# Design review: a nanobody against a Mucilaginibacter DUF1684 protein

The starting design is a 121-residue nanobody that sets all three of its CDR loops against a tyrosine-rich surface of the target, a DUF1684 domain-containing protein from Mucilaginibacter. All structures and effects on binding described here are computed with a model, not measured.

Target sequence: MPVFSGTGQQYVRYATLSFTLKGKPMQLSLYKSVSLSKLPQYSDYLFLPFADETNGVSTYAGGRYIDLSTGDLKGNTLVIDFNKAYNPYCAFGGGYSCPKPPDENKLQVAIEAGEKTFAGKNGH

Starting nanobody: QVQLQESGGGLVQAGGSLRLSCTYSGQTFGIFVMGWFRQAPGKERETVATISRSGSYTQYADAVKGRFTISRDNAKDTVYLEMNSLKPEDTAVYYCASDFIHGGELGVDNWGQGTQVTVSS

Predicted structure:
Amino acid sequence: MPVFSGTGQQYVRYATLSFTLKGKPMQLSLYKSVSLSKLPQYSDYLFLPFADETNGVSTYAGGRYIDLSTGDLKGNTLVIDFNKAYNPYCAFGGGYSCPKPPDENKLQVAIEAGEKTFAGKNGH
Amino acid sequence: QVQLQESGGGLVQAGGSLRLSCTYSGQTFGIFVMGWFRQAPGKERETVATISRSGSYTQYADAVKGRFTISRDNAKDTVYLEMNSLKPEDTAVYYCASDFIHGGELGVDNWGQGTQVTVSS
Repeated sequence: MPVFSGTGQQYVRYATLSFTLKGKPMQLSLYKSVSLSKLPQYSDYLFLPFADETNGVSTYAGGRYIDLSTGDLKGNTLVIDFNKAYNPYCAFGGGYSCPKPPDENKLQVAIEAGEKTFAGKNGH
Repeated sequence: QVQLQESGGGLVQAGGSLRLSCTYSGQTFGIFVMGWFRQAPGKERETVATISRSGSYTQYADAVKGRFTISRDNAKDTVYLEMNSLKPEDTAVYYCASDFIHGGELGVDNWGQGTQVTVSS
């Protein structure tokens, strides 16, 4: 059963990660793509769409993505590297579908790592 | 976004061995499947071997099974093709290629510039 649908693509929650960041408990859910999961060469793909307090300030307003593999899971643990966060393709234009992060993946902190907005207007 | 650079091509006698390398850079987090392809003069480009991101899924063209091995080292952003028992029919330009996944969708493939492999009798 799909958990959410962005732009005609369907995703199913695979796991929910609990962690602490800057002393605050947080959660992020990982998703499988329904379509990619049908292909053996892509069966290891995991999708992490998220939002945080930087969106619309120093990062793209629509949130950001991290791509992961089931091979990155070590038992019940996974290391999230926010330096790998990148902008949805829609941040640059084009005709691609760009799923919006689900509410459960909207973090109440600023995640300064990863790709910033293209405009470069976030001075020093 | 993604740059691929092949190396390791050259001239080798039949029965010999060669190891190709392909380094990739740029927005590499979207790369999941990588592969080697080849094109001989006057022929269409053909798949040689492919490998999934975790390495758990590989495919080979029938003509190279048992002789060629694809592998990857994600820590070094490198994919390899070990070629053994080379035949003159293996003579071609060898290309490294990758997919690109963005938001759970396949985007446009990325291609290297190719490296020449020539197998003499």

Residues are numbered sequentially along each chain, without an antibody scheme. In CDR1, F32 lies against target Y42, Y45, D67 and L68, V33 meets target Q41 and Y42, and F29 leans on target K84. In CDR2, S54 hydrogen-bonds to target D44, and Y57 covers target P40 and Q41.

CDR3 gathers D99, I101 and L106 around target Y42, with D99 supplying a hydrogen bond. Binder H102 rests against target Y86, P88 and Y89, while the backbone of binder G103 and G104 hydrogen-bonds to target tyrosines.

## 1. V to M at position 108

This CDR3 mutation is predicted to be tolerated, without benefit, so V108 stays. Neither valine nor the longer methionine keeps a lasting hold on the target, which probably explains the indifference. Binder H102 picks up a contact with target Y65.

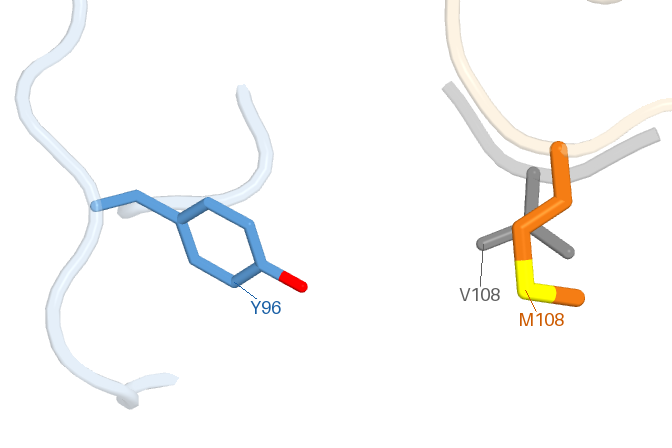
V to M at position 108, with the old side chain in gray, the new one in orange and target Y96 in blue. Only one of the repeated predictions is pictured each time, with dashes for its possible hydrogen bonds; the text follows the consensus of the predictions, so the two can differ.

## 2. S to T at position 54

By the model, this mutant is about as likely to bind as the starting design, and it is not adopted. Threonine keeps a hydroxyl and a hydrogen bond to target D44, and newly touches target G71, but the backbone bond to D44 goes. Gains and losses, including some at binder F32 and H102, appear to cancel.

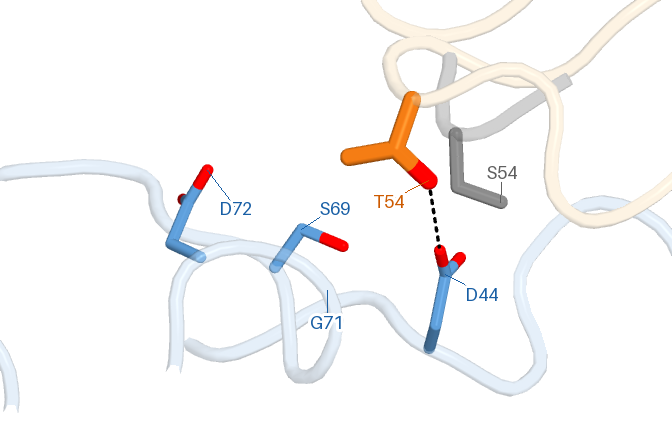
S to T at position 54, beside target D44, S69, G71 and D72.

## 3. I to F at position 101

Phenylalanine is predicted to be tolerated, and the working design is unchanged. The ring meets target L36, Y42 and Y45, just as isoleucine does, so the added bulk finds no new partner. Elsewhere, CDR2 gains contacts and CDR3 loses some.

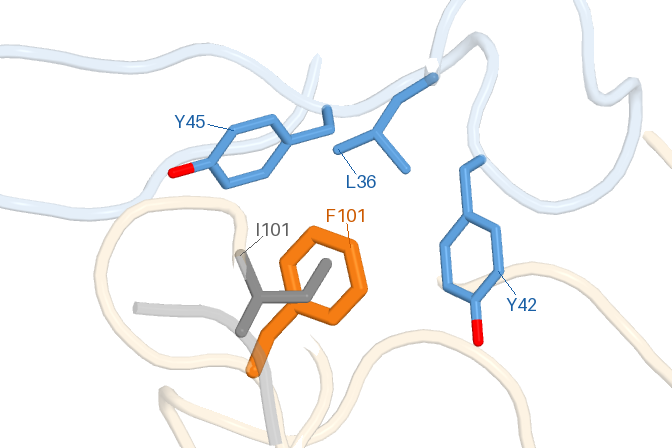
I to F at position 101, with target L36, Y42 and Y45.

## 4. E to H at position 105

The mutation is predicted to be advantageous, and H105 enters the working design. Both side chains lie against target Q9, so the contacts do not explain the gain. Removing a negative charge from CDR3 is one possible cause.

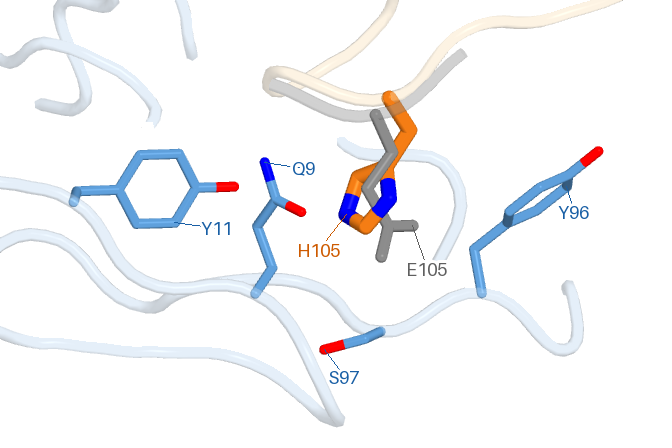
E to H at position 105, near target Q9, Y11, Y96 and S97.

## 5. V to A at position 33, I to G at position 101, G to S at position 103

By the model, this mutant is far less likely to bind than the working design, and it is dropped. Binder A33 still meets target Q41 and Y42, but G101 loses target Y42 and Y45 and only grazes L39. Position 103 gives up its backbone hydrogen bonds to target Y11 and Y86.

The whole nanobody shifts, taking its Y57 off target P40 and Q41. Losing the hydrophobic side chain at 101 may unseat CDR3, though this mutant cannot separate the three effects.

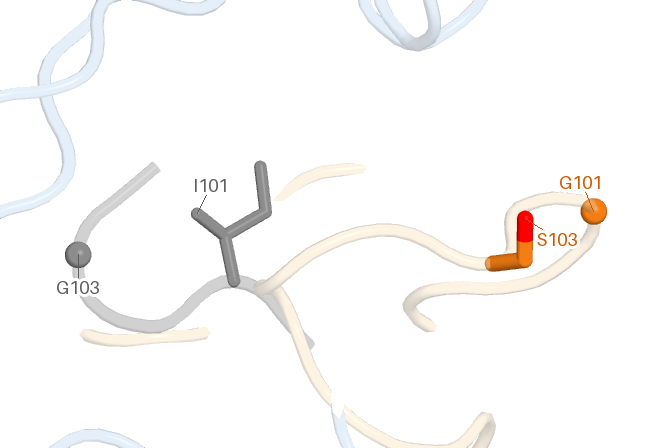
G to S at position 103 and I to G at position 101, with the old binder overlaid on the new pose.

## 6. G to S at position 103

On its own, this mutation makes the nanobody more likely to bind, by the model, and it is carried forward with H105. Serine retains the backbone hydrogen bond to target Y86, nestles against target Y65 and Y89, and adds a hydrogen bond to the Y89 backbone.

These gains seem to outweigh the lost bonds from position 103 to target Y11 and from binder G104 to target Y45. A small hydroxyl side chain can fit between rings while reaching an exposed peptide group. The previous combination thus hid a useful mutation.

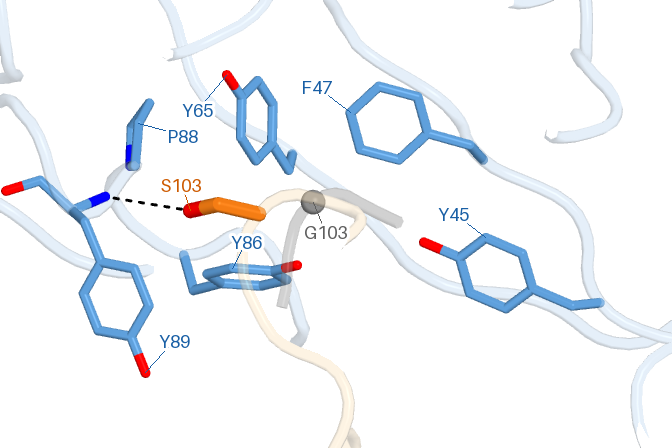
G to S at position 103, among target Y65, Y86, P88 and Y89.

## 7. I to V at position 101

The shorter side chain is predicted to be tolerated, and I101 is retained. Valine preserves the contacts with target Y42 and Y45, while binder S103 gains a backbone hydrogen bond to target Q9. With phenylalanine also accepted, hydrophobic contact here seems to matter more than exact size.

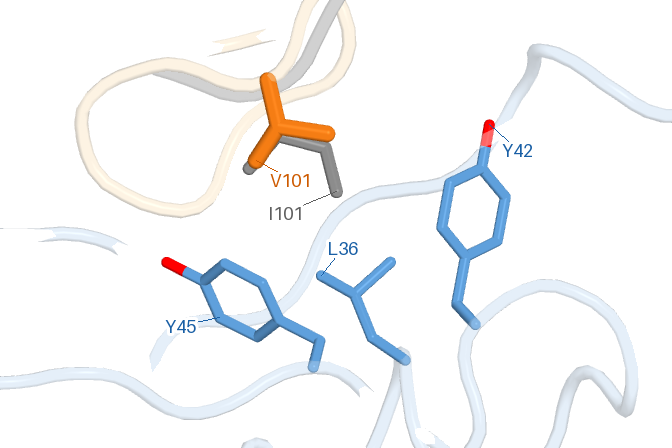
I to V at position 101, next to target L36, Y42 and Y45.

## 8. F to L at position 32, Y to G at position 57, L to F at position 106

Together these are predicted to be severely damaging, and none is kept. Binder L32 holds target Y45 and D67 but no longer reaches Y42, L68 or S69. Binder G57 merely brushes target P40 and Q41, which the tyrosine ring had covered. Binder F106 keeps target L36 and trades Y42 for Q9.

Binder S103 also loses its hold on target Y65 and Y86. Thinner packing across all three loops is the likely cause, with no single mutation isolated.

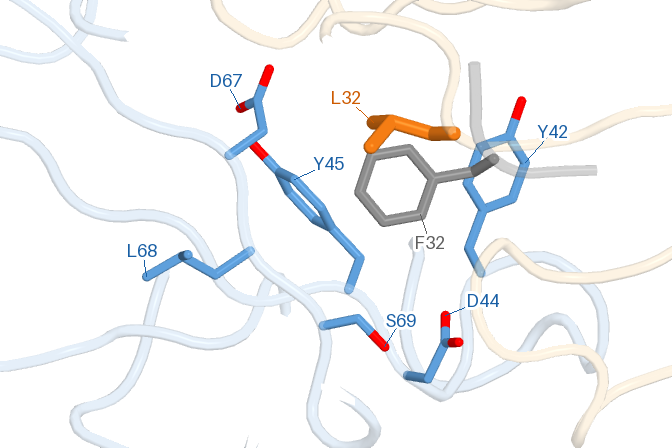
F to L at position 32, with target Y42, D44, Y45, D67, L68 and S69.

## 9. G to A at position 104

Alanine leaves the modelled likelihood of binding about the same, so G104 stays in the working design. Glycine's backbone hydrogen bond to target Q9 gives way to contacts with target Y11 and F47. A methyl group suits these aromatic neighbours, but the exchange looks even.

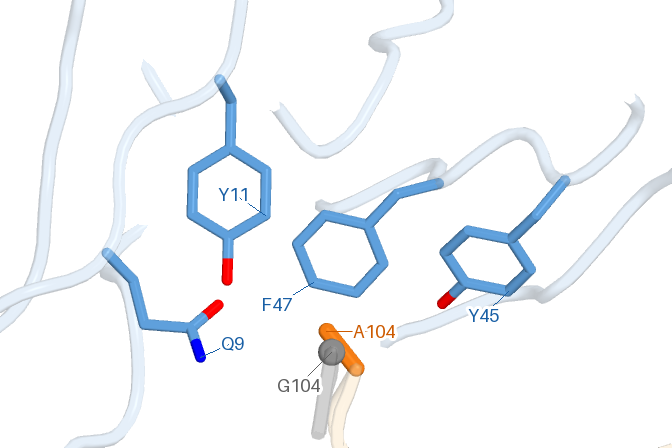
G to A at position 104, beside target Q9, Y11, Y45 and F47.

## 10. S to G at position 54

This single mutation is predicted to be severely damaging, and serine remains. Glycine keeps the backbone hydrogen bond to target D44 but loses the side-chain bond and the packing there. Binder R53 loses its own backbone bond to D44 as well.

Since threonine is tolerated, the hydroxyl is probably what matters. It can donate a hydrogen bond to the carboxylate and may steady the surrounding loop.

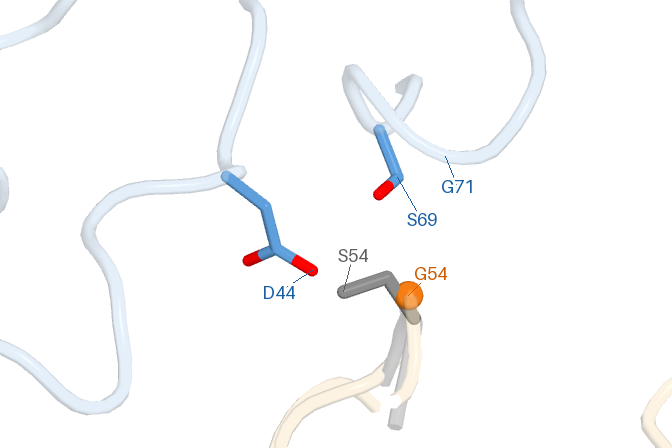
S to G at position 54, near target D44, S69 and G71.

## 11. V to F at position 33, I to V at position 101, H to F at position 102

The model makes this mutant far less likely to bind, and it is set aside. Binder F33 and V101 keep their predecessors' partners, while F102 stays against target Y86 and Y89 but loses P88. Binder R53 ends up near target K84, bringing two positive charges together.

These modest changes only partly explain so large a drop. V101 is tolerated alone, so suspicion falls on crowding at 33, the loss of histidine's polar ring at 102, or the combination.

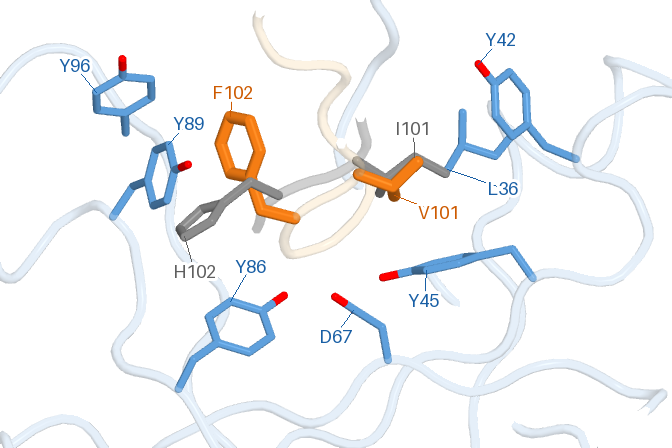
H to F at position 102 and I to V at position 101, with target residues including Y42, Y45, Y86 and Y89.

## 12. Y to F at position 57

Removing this hydroxyl is predicted to be tolerated but brings no gain, so Y57 stays. Either ring covers target P40 and Q41. Aromatic faces sit well against proline, and the ring appears to be the useful part.

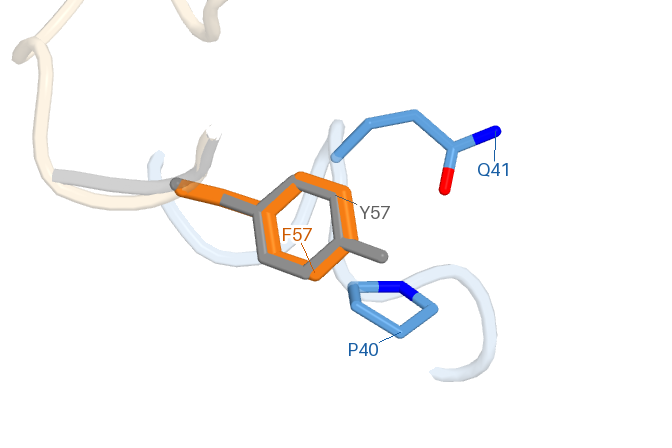
Y to F at position 57, beside target P40 and Q41.

## 13. F to D at position 29, S to N at position 52, G to A at position 104

This combination is predicted to be advantageous, and all three mutations join the working design. Binder D29 keeps the contact with target K84 and adds a salt bridge to it. Binder N52 settles against target Q41 and D44, which serine scarcely reached. Binder A104 again exchanges the bond to target Q9 for contacts with Y11 and F47.

Because A104 alone is neutral, the charge pair or the longer polar side chain plausibly supplies the gain, though neither is tested separately.

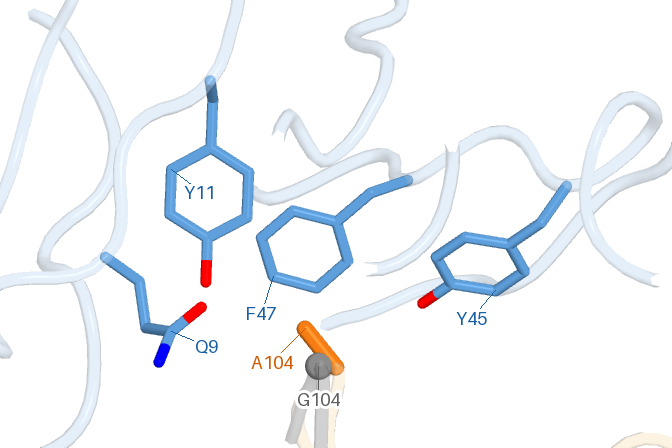
G to A at position 104, with target Q9, Y11, Y45 and F47.

## 14. F to Y at position 32, N to Y at position 52, Y to F at position 57

The mutant is far less likely to bind, by the model, and the working design stands. The nanobody cannot be placed reliably, so its new contacts are unknown. F57 is tolerated alone. A hydroxyl may fit poorly where binder F32 lay among target Y42, Y45 and L68, or tyrosine at 52 may crowd target Q41 and D44, but both ideas are conjecture.

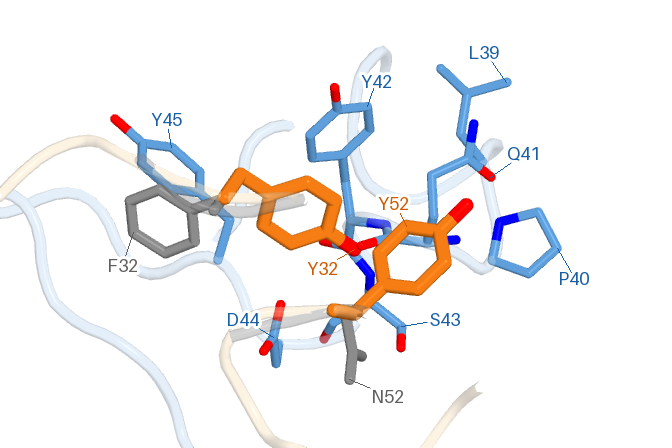
F to Y at position 32 and N to Y at position 52, overlaid on the earlier pose beside target L39 through Y45.

## 15. R to W at position 53, D to E at position 99, S to T at position 103

These mutations are predicted to be severely damaging as a set and are discarded. Again, no trustworthy placement is available to explain the result. Each replaced residue made a hydrogen bond: binder R53 to target D44, binder D99 to target Y42, and binder S103 to target Y86 and Y89. Larger replacements, even chemically similar ones, may upset that geometry.

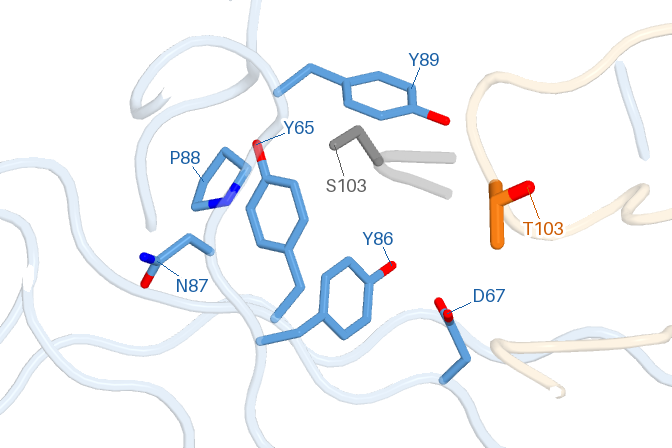
S to T at position 103, overlaid on the earlier pose with target Y65, D67 and Y86 through Y89.

## The final design and what the target favors

The best design is mutant 13, which by the model is far more likely to bind than the start and has a confidently predicted interface. It carries the mutations to D29, N52, S103, A104 and H105.

Final nanobody: QVQLQESGGGLVQAGGSLRLSCTYSGQTDGIFVMGWFRQAPGKERETVATINRSGSYTQYADAVKGRFTISRDNAKDTVYLEMNSLKPEDTAVYYCASDFIHSAHLGVDNWGQGTQVTVSS

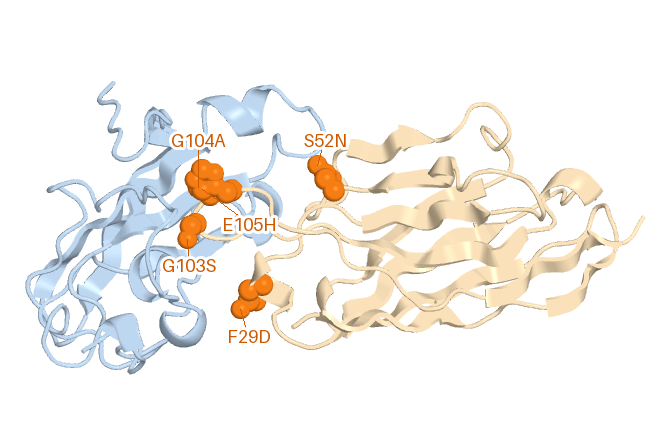
The final complex, with the target in pale blue, the binder in pale orange and side chains that differ from the start as orange spheres.

The predictions favor hydrophobic cover over target Y42 and Y45. Binder F32 and I101 touch both, while V33, L106 and the hydrogen-bonding D99 surround Y42. Position 101 accepts valine, isoleucine or phenylalanine. In CDR2, they favor a small hydroxyl side chain at 54 for target D44 and an aromatic ring at 57 over target P40 and Q41.

Around target Y86 to Y89, the preferred arrangement is binder H102 with serine at 103. Histidine is favored over glutamate at 105, although it has no steady contact in the final interface. Aspartate at 29 facing target K84, asparagine at 52 and alanine at 104 are favored as a group.

The clearest mutation to avoid is glycine at 54. Combinations that strip the side chain from 57 or 101, replace F32 or H102, put large rings at 33, 52 or 53, or enlarge D99 and S103 are also predicted to be damaging, though the share of each mutation remains unresolved.